# A helical minibinder against a Solanoideae S-protein homolog

The starting design is an 81-residue minibinder that rests its first and third helices against the β-strands and neighbouring loops of an S-protein homolog from Solanoideae. All structures and binding changes described here come from computation, not from experiment.

Target: MFALDLALVKSFEMHIVDALPNGASPLTIRCLDKDHDLGTQRINVSEEYKFTSPGGTLYTCYFYWNGNHKIFNVNDEQVGGCDSECYWKVQEDGFYFARRKDDRFGKLYPWN

Starting design: QKKKKKLKKEEIFKEFAEAMKGQLSPEEMEIFKEVMAEVAAEHDEDEDGDEIDFEEAFDLMGKVWKEFRKRLKRRKAEKAQ

Predicted starting complex, target first:
Amino acid sequence: MFALDLALVKSFEMHIVDALPNGASPLTIRCLDKDHDLGTQRINVSEEYKFTSPGGTLYTCYFYWNGNHKIFNVNDEQVGGCDSECYWKVQEDGFYFARRKDDRFGKLYPWN
Amino acid sequence: QKKKKKLKKEEIFKEFAEAMKGQLSPEEMEIFKEVMAEVAAEHDEDEDGDEIDFEEAFDLMGKVWKEFRKRLKRRKAEKAQ
């Protein structure tokens, strides 16, 4: 029973980049899937949180910064999906996605 | 006693449920909601009010997910019999 096609979720290296303005307070991130809870991470502006997945699951990630929050699946096919890697840039106005570091990033979500 | 940037527990759980909406079947969503209600009720036993800071919300969502996955494993095992 599938709400989405999990058989097509590939292995990937996830990159979440703190692209908030200089001097911003830390970005707090927690990602989890059906088998793993990666724990709470705090990163500073220009830093990157990286993790790998062998595929087959969705990672639900929770983001908090400066009173703002957002929860979404970082490797969901409906938001572009991951190939061998995925990049999210977290900015003051929301969340930008690309499959490769040097691709054009598109904004997919605002903060809540 | 007012706290800026605190969120209502139910708003956080609503957001979590919305994140899951596209990936859970209706049956799975019912289990997920049941787990959220139980976790929220347990948290409320020692709280005056329904507001939490966002870091507490983060911990609660992790607890919800862990319990939810445990129940799904049990359900799959029962259906495989």

On binder helix 1, I12, E15, F16 and A19 lie along the target strand bearing H69 and I71, while Q23 reaches target L58 and N73. On helix 3, F54, F58 and M61 gather around target Y62, and W65 and R69 meet the target's L32–K34 stretch.

## 1. W65I

With W65I, the design is predicted to bind more tightly. The helix 3 tryptophan touches target L32 and D33 and hydrogen-bonds to the D33 backbone; isoleucine keeps only L32. Binder F16 shifts from target I71 to L32, so the smaller side chain may let the helices settle differently. The mutation is carried forward.

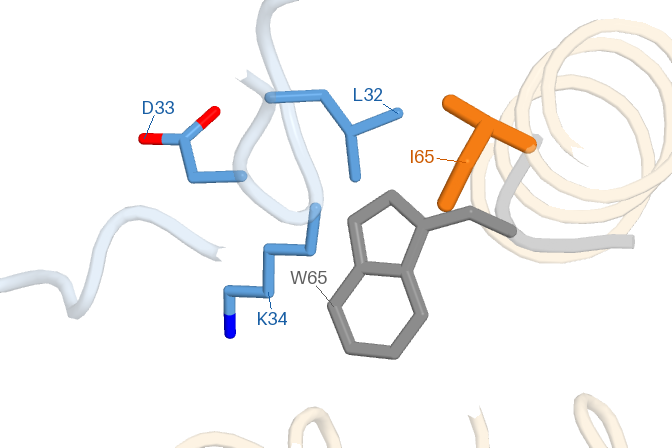
W65I beside target L32, D33 and K34, with the old side chain gray, the new one orange and target residues blue. Only one of the repeated predictions is pictured each time, with dashes for its possible hydrogen bonds; the text goes by what most predictions agree on, which may be fewer bonds.

## 2. I12V, L24V and F54E

Predicted affinity decreases sharply with I12V, L24V and F54E. V12 only grazes target H69 and I71, V24 loses target K34, and E54 keeps target Y64 but not T28. All three remove hydrophobic surface, and their effects cannot be separated.

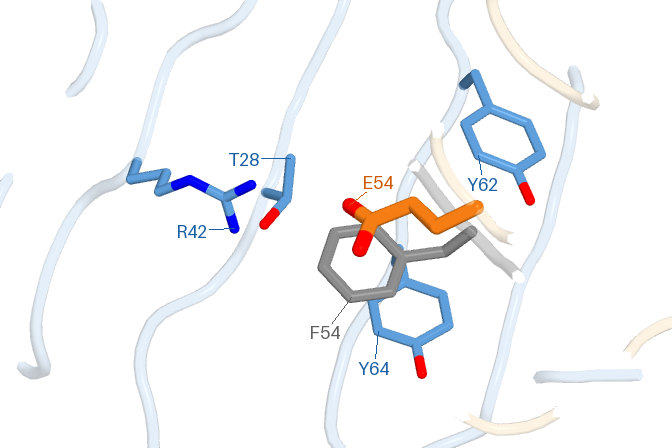
F54E with target T28, R42, Y62 and Y64.

## 3. K2R

K2R is predicted to be neutral. Neither side chain makes a lasting target contact from the binder's N-terminal loop.

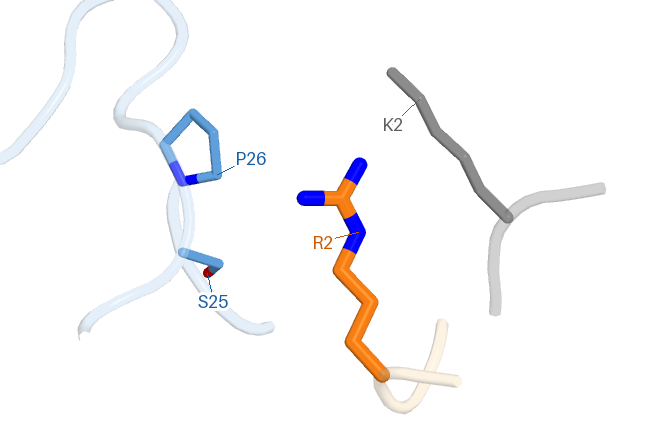
K2R near target S25 and P26, with the old binder superposed on the new pose.

## 4. E28K

The E28K variant ranks worse. The helix 2 glutamate forms a salt bridge with target K34, whereas lysine finds no stable partner. Placing a positive charge near K34 may be the cost.

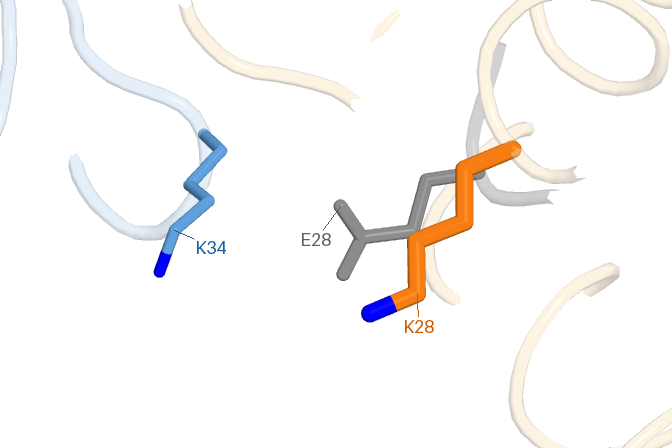
E28K and target K34.

## 5. K3E

K3E leaves predicted affinity essentially unchanged. This N-terminal position has no persistent target contact with either charge, and helix 1 merely trades some packing.

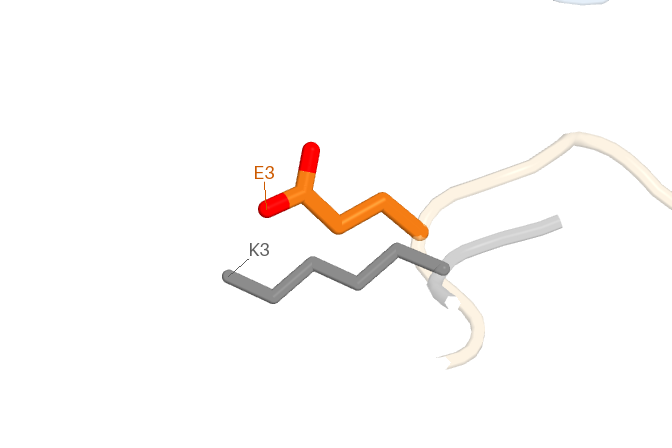
K3E, with no target residue close enough to show.

## 6. Q23R

Q23R is predicted to be strongly deleterious. The helix 1 glutamine hydrogen-bonds to target T60 and the backbones of K34 and L58. Arginine loses the bond to K34, and binder L24 also comes off that residue. A longer, cationic side chain probably fits poorly beside this lysine.

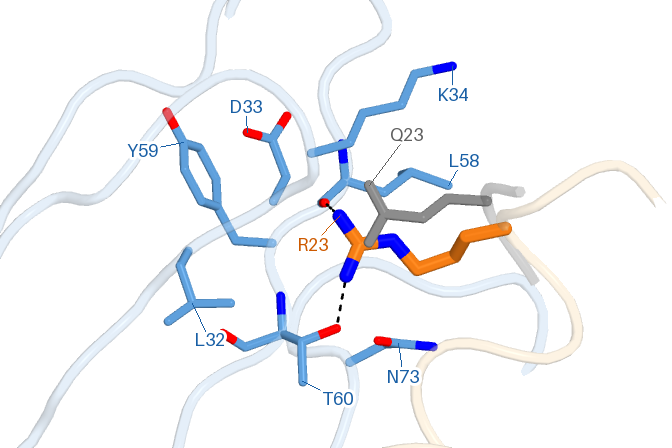
Q23R among target D33, K34, L58, T60 and N73.

## 7. E15F, F58L and G62Q

Together, E15F, F58L and G62Q rank far worse. Beforehand, binder E15 hydrogen-bonds to target H69, N112 and the I71 backbone, F58 packs broadly around target R30 and Y62, and G62 just brushes target R30 and D37. The variant cannot be placed reliably, so its contacts offer no explanation.

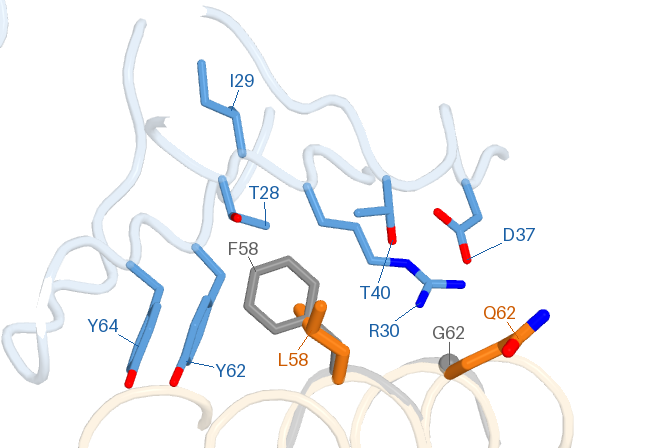
F58L and G62Q with target T28, R30, D37 and Y62.

## 8. M20L

The design is predicted to bind more weakly with M20L. The helix 1 methionine lightly touches target L32 and T60; leucine grazes only T60, which binder F16 now leaves. Branching may disturb the neighbouring packing, though such faint contacts explain little.

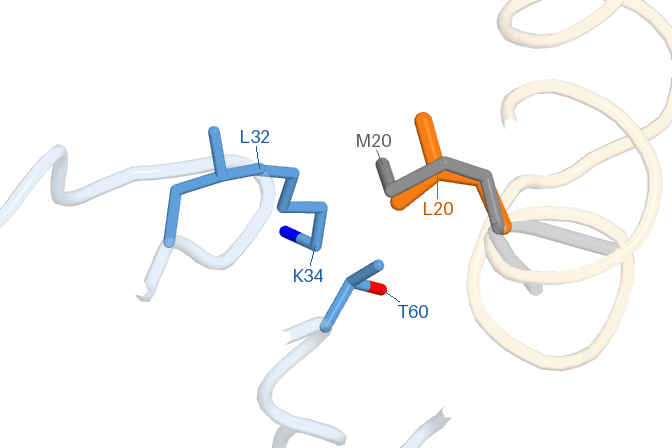
M20L near target L32, K34 and T60.

## 9. F58L

On its own, F58L decreases predicted affinity. Leucine retains target R30 and Y62 but gives up T28, I29 and T40, suggesting that this flat strand surface needs the reach of a ring. The drop is smaller than in trial 7, so the other mutations probably contributed there.

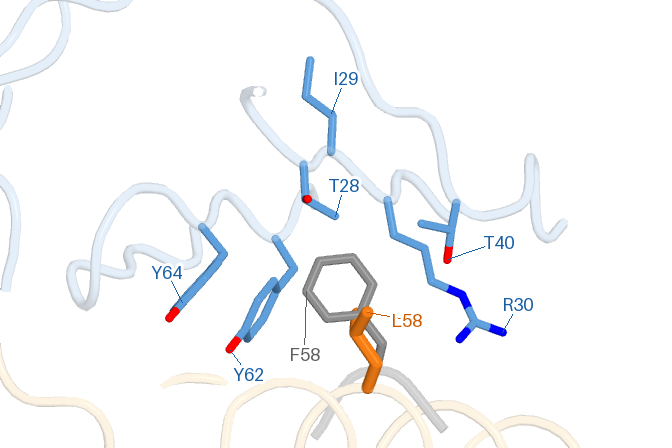
F58L against target T28, I29, R30, T40 and Y62.

## 10. L7E, E28Y and F54A

The combination of L7E, E28Y and F54A ranks worse. Binder position 7 still touches target H69, but Y28 loses the salt bridge to target K34, and A54 exchanges target T28 for Y62 while keeping Y64. Losing the phenyl ring is one plausible, unisolated cause.

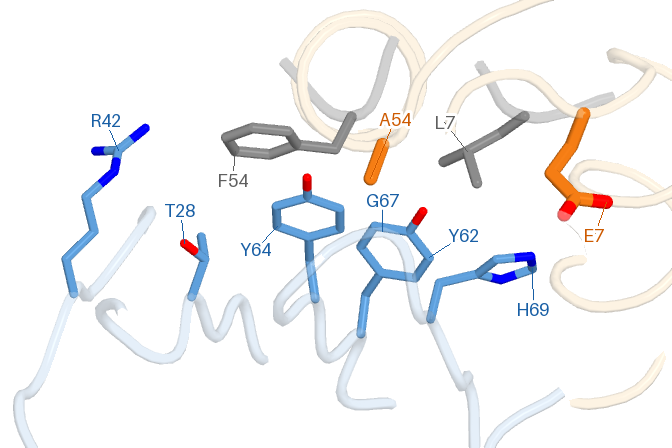
F54A and L7E with target T28, Y62, Y64 and H69.

## 11. K5R, E28Q and R69M

K5R, E28Q and R69M are jointly predicted to be deleterious. R5 leaves target G67 and Q28 no longer pairs with target K34. M69 still lies against target K34 and D35, but without a charge to complement the aspartate. No single mutation can be blamed.

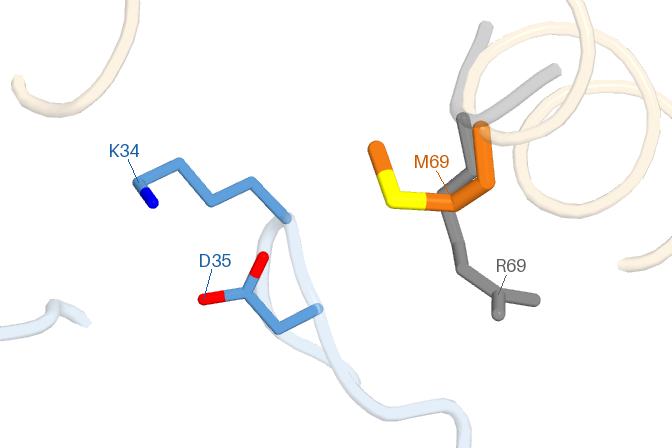
R69M beside target K34 and D35.

## 12. I12F

Predicted affinity increases greatly with I12F. Where isoleucine rests on target H69, the helix 1 phenylalanine reaches target Y62. Binder F16 regains target I71, M20 packs against L32 and F54 picks up H69. The fuller hydrophobic core apparently outweighs the hydrogen bonds E15 loses to target H69 and the I71 backbone. I12F joins W65I in the best design so far.

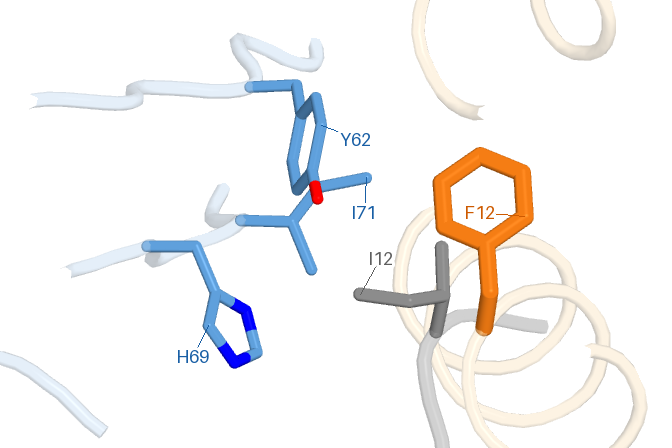
I12F with target Y62, H69 and I71.

## 13. K2H, M20T and R69Y

With K2H, M20T and R69Y, the design is predicted to bind much more weakly. Position 2 stays clear of the target, T20 loses target L32, and Y69 trades target D35 for a hydrogen bond to the L58 backbone. The whole pose shifts, taking binder F12 off target Y62 and F16 off L32. New polar contacts seem not to repay that lost packing.

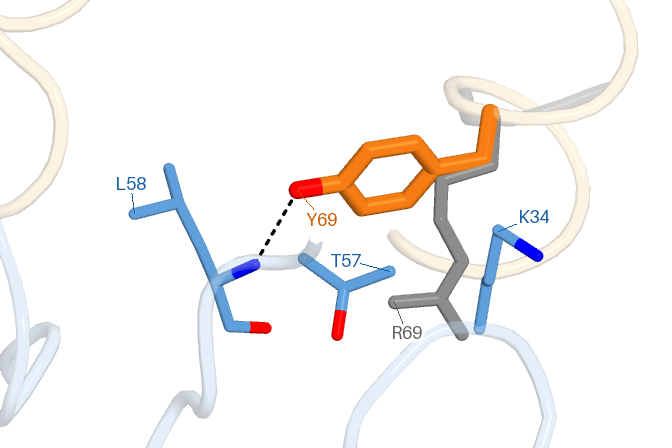
R69Y near target K34, T57 and L58, with the old binder superposed on the new pose.

## 14. K2N

K2N ranks about level with the best design so far. Position 2 again has no stable target contact, and binder F54 slips off target H69 without evident cost.

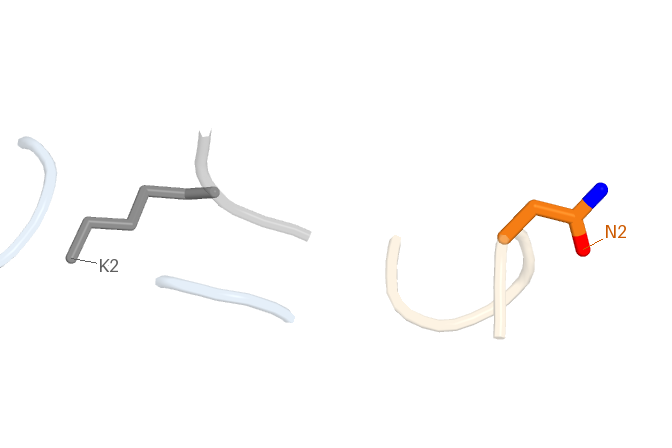
K2N, with the old binder superposed on the new pose and no target residue nearby.

## 15. F54L

F54L brings a large decrease in predicted affinity. Leucine keeps target Y64 but loses H69, while binder F58 leaves target Y64 and M61 leaves R30. Since the H69 contact appears dispensable in trial 14, the ring more likely matters by supporting helix 3 packing around Y64.

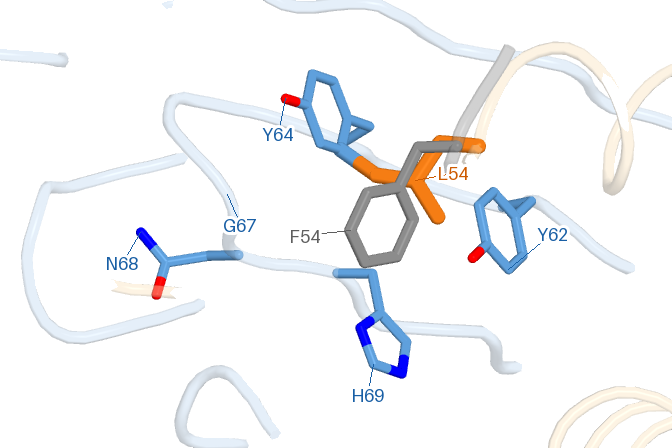
F54L with target Y62, Y64 and H69.

## 16. E28A

E28A is predicted to make little difference, although it removes the salt bridge to target K34. That pair therefore seems optional, at least in this design, and the penalty for E28K more likely reflects the added positive charge.

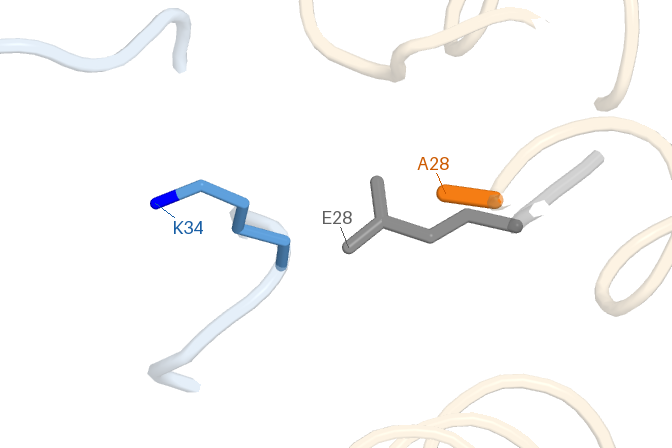
E28A and target K34.

## 17. A19L, G22K and E45K

A19L, G22K and E45K together are predicted to be beneficial. On helix 1, L19 adds packing against target T60, F72 and N73 to alanine's contact with I71. K22 lies along target L58, which glycine scarcely touches, and forms a salt bridge with target D76. Position 45, on helix 2, makes no lasting target contact either way. The helix 1 changes are the likelier contributors, but neither is tested alone. All three are carried forward.

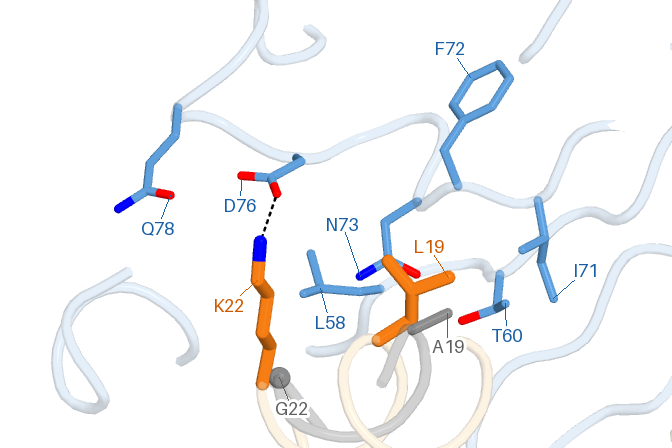
A19L and G22K with target L58, T60, I71, F72, N73 and D76.

## 18. L24D

L24D ranks worse. In the loop after helix 1, aspartate replaces leucine's packing against target K34 with a salt bridge. Binder M20 and Q23 lose their packing and hydrogen bond to K34, respectively, and K22 leaves target L58. Nonpolar contact with the lysine's stem appears more valuable than pairing with its charge.

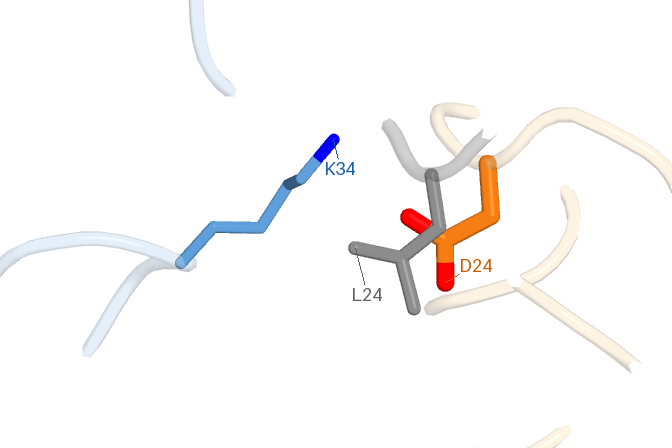
L24D and target K34.

## 19. L24P

L24P is predicted to bind far more weakly. Proline leaves target K34 for L6, binder Q23 loses target L6, and I65 loses target D37. Besides giving up leucine's packing, proline may constrain the loop unfavorably.

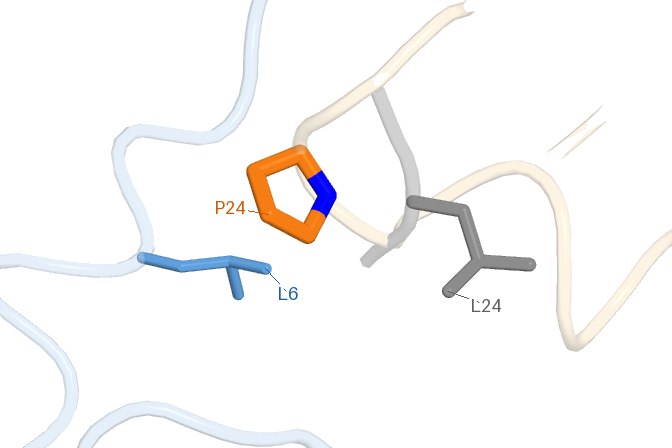
L24P near target L6, with the old binder superposed on the new pose.

## What the target asks of a binder

The best design overall comes from trial 17 and carries I12F, A19L, G22K, E45K and W65I. It ranks far better than the start, and its interface is predicted with confidence.

Final design: QKKKKKLKKEEFFKEFAELMKKQLSPEEMEIFKEVMAEVAAEHDKDEDGDEIDFEEAFDLMGKVIKEFRKRLKRRKAEKAQ

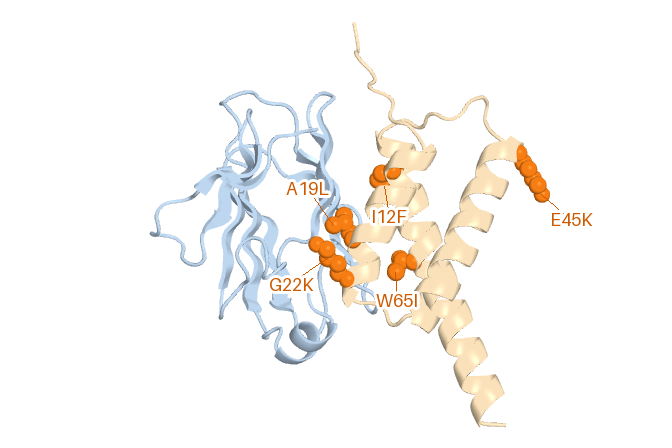
The final complex, with the target pale blue, the binder pale orange and side chains that differ from the start as orange spheres.

The predictions favor a hydrophobic core over the target's strands. Phenylalanines at binder positions 12, 54 and 58 cover target Y62 and Y64, and each outperforms the aliphatic residue compared with it. Binder F16, L19 and M61 extend the core across target L32, T60 and I71. Size has limits, however: position 65 does better with isoleucine than tryptophan.

At the rim, the predictions favor binder M20, Q23 and L24 around target K34, with the glutamine hydrogen-bonding to the target backbone. K22 opposite target D76 is promising, though supported only in combination. Binder positions 2 and 3 tolerate the substitutions tried, and position 28 accepts alanine.

The changes to avoid are shrinking the core aromatics, adding positive charge at binder positions 23 or 28, branching position 20, and putting aspartate or proline at 24. Against this target, good packing generally counts for more in the predictions than an extra hydrogen bond or salt bridge.